The target is a leucine rich repeat protein from Escherichia coli, possibly just one domain of it: MLPTSQLRPSGTFYSNSAETSAGIKSEITPTQIEEARAIGRLYIKDCDIEYLPQLPNEITSVTIENCNNLTTLTGLPVNTQNLSVINCEKLQITDIPSTVKIYILN

The starting binder is a 122-residue nanobody: QVQLQESGGGLVQAGDSLRLSCTTSGSIFSRNGMGWFRQAPGEEREFGASINWGGFTYYADSVKGRFTISRDNAKNTVYLQMNSLKAEDTAVYYCAAFGGIDPDGRIEDDYWGQGTQVTVSS

Computed backbone of the complex, before any changes:
Amino acid sequence: MLPTSQLRPSGTFYSNSAETSAGIKSEITPTQIEEARAIGRLYIKDCDIEYLPQLPNEITSVTIENCNNLTTLTGLPVNTQNLSVINCEKLQITDIPSTVKIYILN
Amino acid sequence: QVQLQESGGGLVQAGDSLRLSCTTSGSIFSRNGMGWFRQAPGEEREFGASINWGGFTYYADSVKGRFTISRDNAKNTVYLQMNSLKAEDTAVYYCAAFGGIDPDGRIEDDYWGQGTQVTVSS
């Protein structure tokens, strides 16, 4: 039997999500960014941020879900390989390098 | 399914060193990184160390300076060198592979090994 983690949102065991069960987060904390650097993945869910902070280059996979106030991705790391956008109706996906594999799920 | 196989655990005395290994099949199934977690009896699983695809390492404060994580991509193997072991390091150590993005754009689940026991006697 595979062990489980109490900090595992949406099937992950190391949380780097801006998600809570109680409500919508308004920021991505420095601690969350350092955790994302450690695993190379940032997952933002149910967050009302309007823009991404400048993200470290060690983050190569970014997933953004249900972030209704986010409009641009100017903070996306230059080494990004995968970008998944799930239900982000205001987000304009422009000026992203062609080397990034982009998934849009609405 | 991808399998993670840990090895290198055992019984040692305080101050000793051990090197844990974690070998994967299917190579690079996680493009985001690999890590080691540990769980002592009666406690929650805790983060120990990780290494991402680009080689960046991250350590819990309790092991920083004593443990070193590294990876050999040609062998699909992650190592945890544990020096200056303490009784408090006694735990089952689990290797983990952090899930990436599957071809449909969904976040994959993380994968876990079965764990290897490390016991440090005082």

Residues are numbered sequentially along each chain, not by an antibody scheme. The site spans a helical stretch of the target (R37, A38, I39), neighboring loops, and a set of strands carrying R41, Y43, N82, S84 and Y103. At the outset, the nanobody's CDR2 loop lies against the helix and the target's E58, while CDR3 reaches across the strands, with its D110 forming a salt bridge to the target's R41.

Every structure here is a model, and every verdict on binding is a prediction from the modeled interface, not a measurement. Each candidate is compared with the parent sequence, meaning the best design up to that point.

The first swap is A97->L, at the base of CDR3, where the alanine makes no lasting contact with the target. The calculation disfavors it, and the model cannot place the candidate on the target with confidence. Contacts don't explain this, though leucine may be too bulky for the foot of the loop.

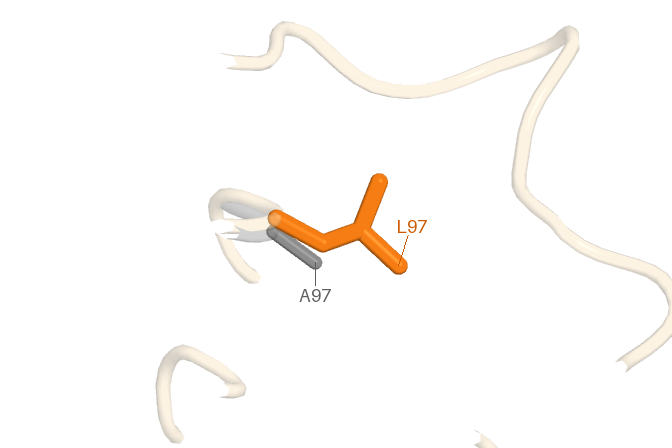
A97->L has no target residue near enough to draw; in the close-ups, old side chains are gray, new ones orange and target residues blue. Each close-up shows one of several predicted models, with close polar atoms joined by dashes; the text counts only contacts that most of the models share.

Next come N52->T in CDR2 and D104->S in CDR3. N52 hydrogen bonds to the backbone of the target's R37 and rests against its E58, while D104 only grazes the target's Y103 and L105. Predicted affinity is higher, and both swaps enter the parent sequence.

T52 now sits against the target's I39, and S104 stays as peripheral as the aspartate was. Nearby, the binder's N32 gains a hydrogen bond to the I39 backbone, its Y58 gains one to the target's E34, and its F47 meets A38, while W53 and F56 give up some packing. Threonine's methyl group plausibly suits the greasy I39, but the credit belongs to the pair.

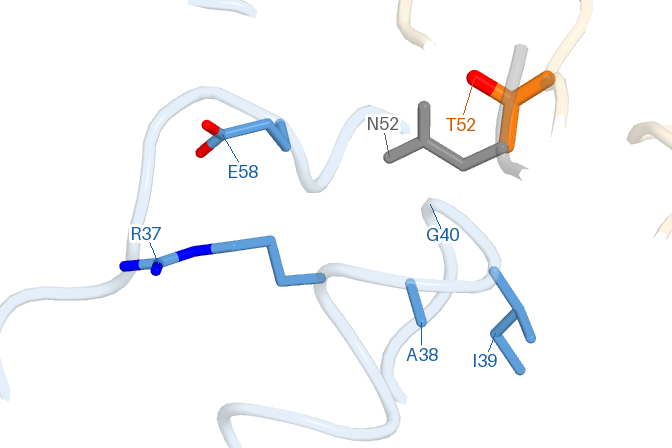
N52->T, with the target's R37, A38, I39, G40 and E58.

Another candidate combines M34->Y in CDR1 with Y58->F in CDR2. The binder's M34 has no steady partner across the interface, whereas its Y58 lies on the target's E34, R37 and A38 and hydrogen bonds to E34. Predicted affinity drops, and no reliable pose emerges. Phenylalanine cannot make that hydrogen bond, but position 34 usually points into a nanobody's core, so crowding by the new tyrosine could equally be responsible.

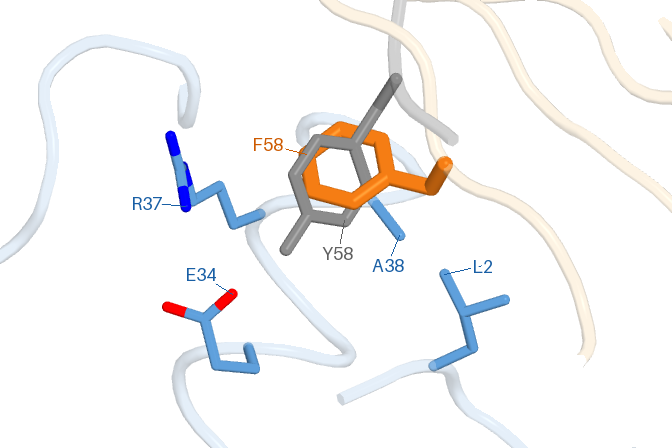
Y58->F, beside the target's L2, E34, R37 and A38.

F98->Y and D110->G alter two CDR3 residues at once: F98 presses on the target's I39, and D110 pairs with its R41. The calculation strongly disfavors the combination and finds no convincing placement. A hydroxyl has been added at a hydrophobic contact and a salt bridge removed, and either could be costly.

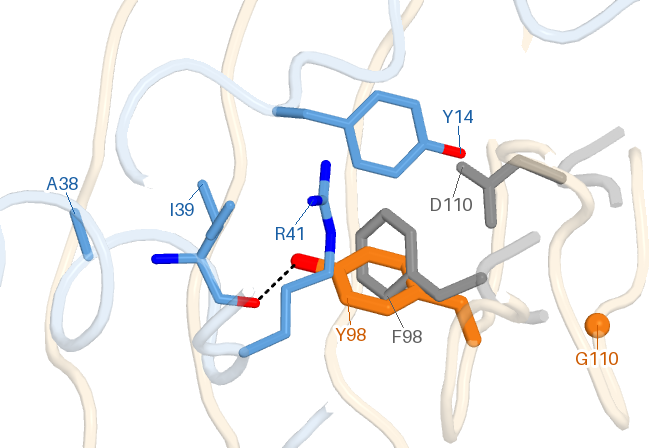
F98->Y and D110->G, with the target's Y14, A38, I39 and R41.

D110->S changes only the aspartate that pairs with the target's R41. Predicted affinity is far lower, again without a trustworthy pose. Because this swap stands alone, it shows that position 110 matters in the model. Serine is polar but short and uncharged, so the likely cause is the loss of a negative partner for the arginine.

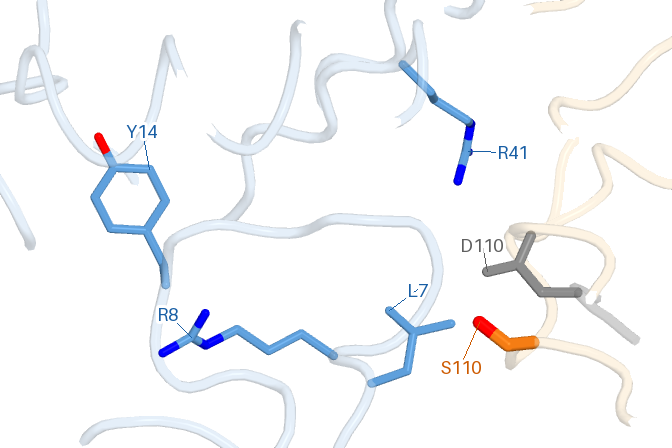
D110->S, near the target's L7, R8, Y14 and R41.

F56->T and F98->I replace two aromatic rings, one in CDR2 resting on the target's E58 and one in CDR3 on its I39. This candidate is heavily disfavored by the calculation, which leaves its position uncertain. Smaller, branched side chains may not cover what the flat rings do, though the two effects can't be separated.

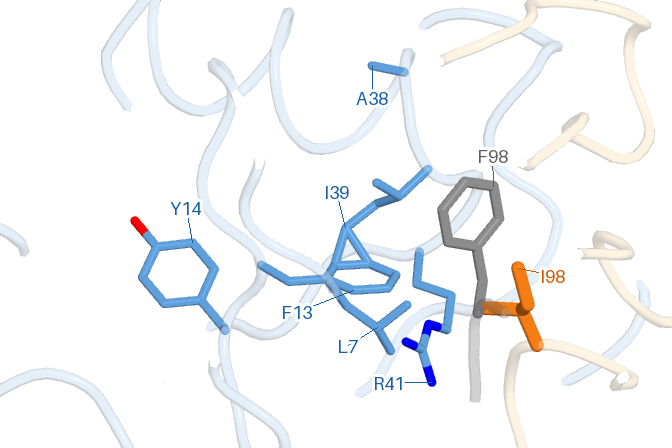
F98->I, with the target's L7, F13, Y14, A38, I39 and R41.

In the next candidate, F56->E comes with P103->I. The binder's F56 lies on the target's E58, and its P103, in CDR3, just brushes the target's Y103. Predicted affinity falls sharply, and the model settles on no clear pose. A glutamate beside E58 would put like charges together, and losing the proline may also loosen CDR3.

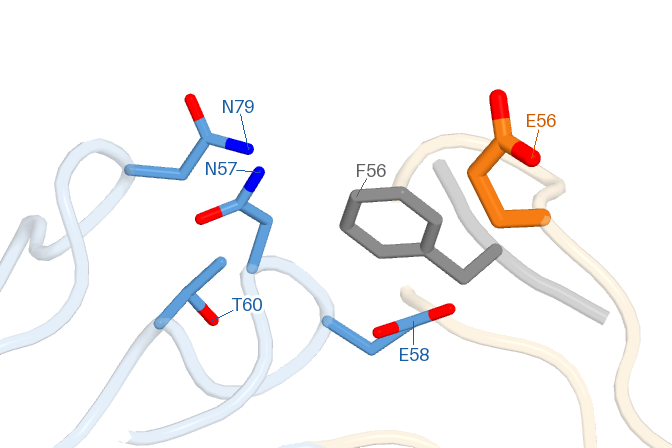
F56->E, laid onto the parent's pose, with the target's N57, E58, T60 and N79.

F98->N and R106->F both lie in CDR3, where F98 contacts the target's I39 and R106 leans on its L105. The result is a much lower predicted affinity and no dependable model of the complex. Phenylalanine looks a reasonable neighbor for a leucine, but polar asparagine is a poor match for isoleucine, which may outweigh any benefit.

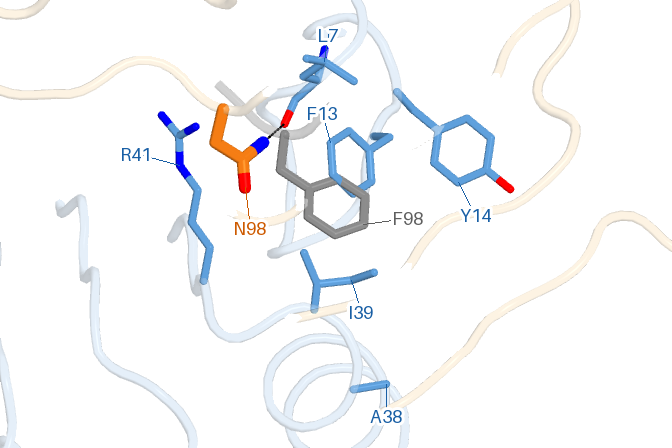
F98->N, among the target's L7, F13, Y14, A38, I39 and R41.

F56->L and D110->Q change the ring on the target's E58 and the charge facing its R41. The calculation disfavors this by a wide margin and cannot confidently dock it. Glutamine can hydrogen bond but cannot form a salt bridge. As with serine, that could account for the loss, so little can be concluded about leucine at 56.

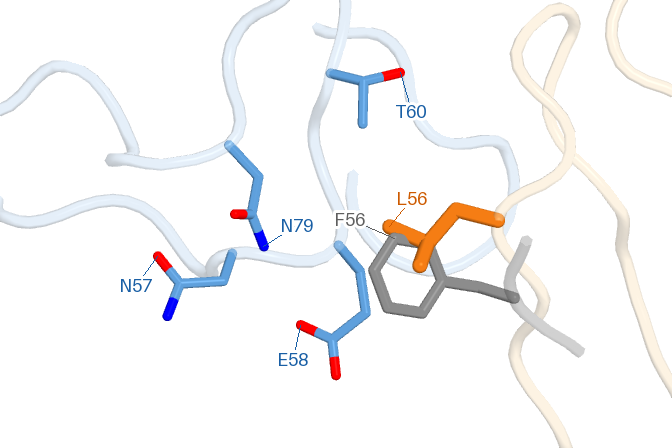
F56->L, with the target's N57, E58, T60 and N79.

Then Y58->T in CDR2 is paired with I107->L in CDR3. The tyrosine covers the target's E34, R37 and A38, with its hydrogen bond to E34, and the isoleucine sits on the target's R41 and Y43. Predicted affinity is far higher, and both swaps are carried forward.

The nanobody shifts on the target. T58 touches only A38, and L107 keeps the same two partners as isoleucine. The binder's F56 regains the target's R37 and its I101 picks up S84, while the N32 hydrogen bond and the contact between F47 and A38 disappear. A smaller residue against the helix and a differently branched one against the strands may let the loops seat better, though neither swap is tested alone. Evidently the hydrogen bond to E34 is dispensable, so its loss need not explain the earlier Y58->F result.

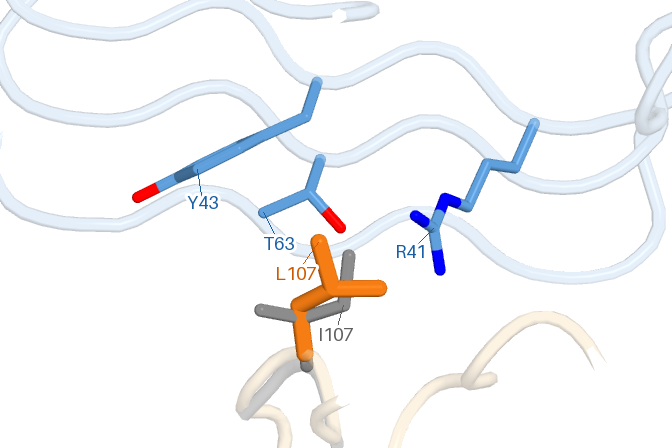
I107->L, with the target's R41, Y43 and T63.

W53->S in CDR2 and P103->D in CDR3 involve residues at the rim, which skim the target's Q81 and Y103 respectively. Predicted affinity is essentially unchanged, so the parent sequence stays. S53 makes glancing contact with the target's T60, and D103 with its Y103. Even a tryptophan may contribute little when it hardly reaches the target, although opposing effects could be cancelling.

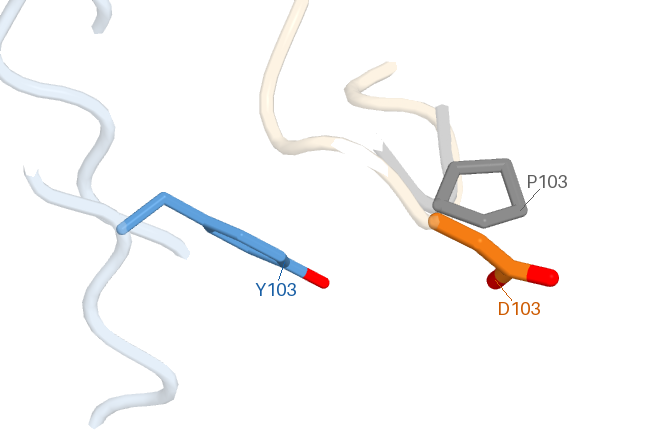
P103->D, next to the target's Y103.

P103->D appears again, now with I28->T in CDR1. The proline grazes the target's Y103, and the isoleucine has no regular contact. The calculation rates this about level with the parent sequence, and neither swap is kept. D103 remains marginal and T28 stays clear of the target, consistent with the flat result.

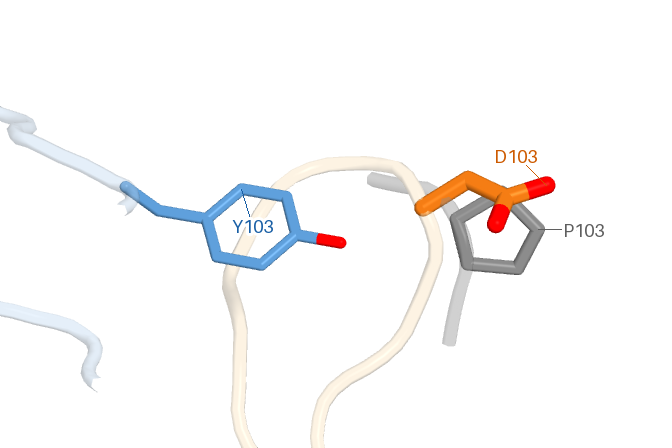
P103->D from the candidate that also carries I28->T, with the target's Y103.

I28->T is then tried alone, replacing that same noncontacting isoleucine. It is favored by the calculation and joins the parent sequence. Threonine makes no steady contact either, so the interface offers no explanation; a subtle effect on CDR1 is possible. The contrast with the previous candidate suggests that P103->D may have masked the gain.

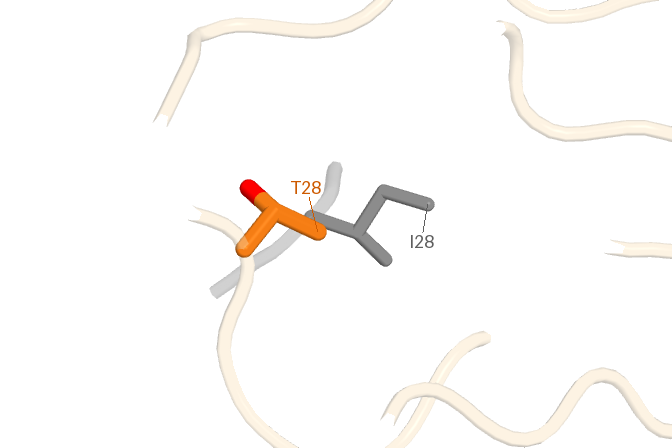
I28->T, with no target residue close enough to be drawn.

R31->K in CDR1 accompanies F98->V in CDR3. The arginine lightly touches the target's Q81, and the phenylalanine rests on its I39. Predicted affinity is much lower.

K31 still only skims Q81, but the pose moves. V98 contacts the target's F13, I39 and R41, the framework's F37 and R45 meet the target's G11, with R45 hydrogen bonding to its backbone, and the binder's I101 loses S84. New contacts are no guarantee of a better fit. The smaller valine may let the nanobody slip, which would agree with the other replacements of F98, although each came with a second swap.

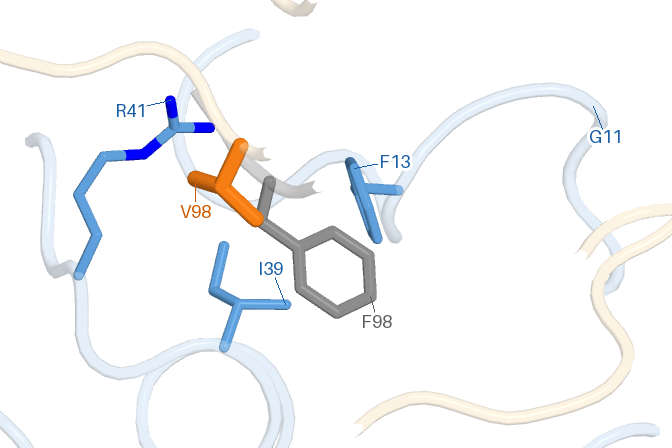
F98->V, with the target's G11, F13, I39 and R41.

G33->L adds a side chain to a CDR1 glycine that sits just within reach of the target's I39. The calculation comes down strongly against it. L33 does pack against I39, but the nanobody is displaced. Its framework residues F37 and R45 meet the target's E35, the latter through a salt bridge, and F47 returns to A38. Meanwhile, its F56 loses the target's R37 and E58, and its I101 loses N82. The leucine seems to act as a wedge, making one hydrophobic contact at the expense of established ones.

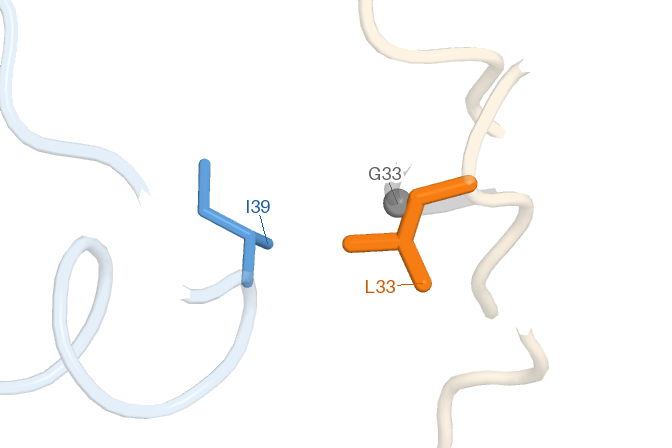
G33->L, beside the target's I39.

S30->N in CDR1 comes with D110->E in CDR3. The serine has a faint contact with the target's N82, and the aspartate holds the salt bridge to its R41. Predicted affinity falls a long way, and no credible pose is found. Glutamate keeps the charge but is one carbon longer, suggesting that the salt bridge depends on geometry too. A contribution from S30->N can't be excluded.

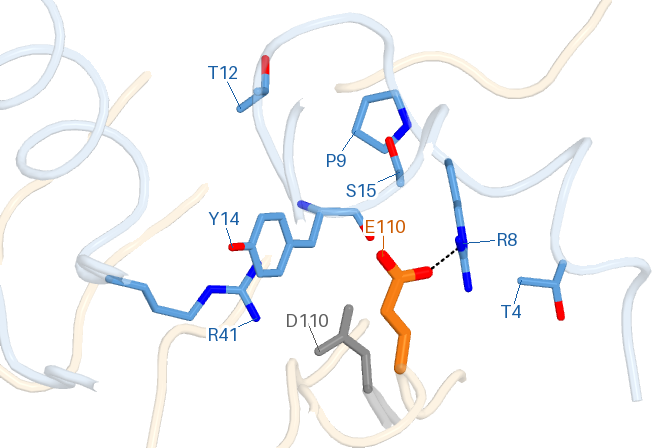
D110->E, with the target's T4, R8, P9, T12, Y14, S15 and R41.

The best design overall carries I28->T, N52->T, Y58->T, D104->S and I107->L. Its modeled interface is confident, and its predicted affinity is far above that of the starting nanobody.

Its sequence is: QVQLQESGGGLVQAGDSLRLSCTTSGSTFSRNGMGWFRQAPGEEREFGASITWGGFTTYADSVKGRFTISRDNAKNTVYLQMNSLKAEDTAVYYCAAFGGIDPSGRLEDDYWGQGTQVTVSS

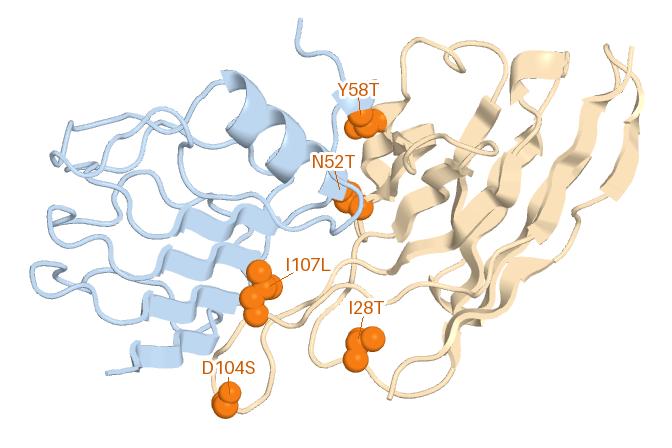
The final complex, with the target pale blue, the binder pale orange and the side chains that differ from the start as orange spheres.

What the predictions favor on this target centers on its R41 and I39. R41 is met by an aspartate at binder position 110, a backbone hydrogen bond from G99, and a leucine at 107 that also covers the target's Y43. I39 is met by phenylalanine at 98 and threonine at 52, with glycine at 33 leaving room. Along the helix, the preferred design has a compact threonine at 58 against A38, a hydrogen bond from S50 to the A38 backbone, and a phenylalanine at 56 spanning the target's R37 and E58.

The remaining contacts were not varied in isolation. The binder's I101 lies on the target's N82, S84 and Y103, its G105 backbone hydrogen bonds to S84, and its R106 rests on L105, while framework residues F37, R45 and W112 gather on the target's P9. Threonine is favored at 28 for no evident interface reason, and rim positions 53 and 103 look more forgiving.

The predictions argue against adding bulk at 33 or 97 and against replacing D110, probably even with glutamate. They also favor keeping the rings at 56 and 98, though that evidence comes entirely from paired swaps.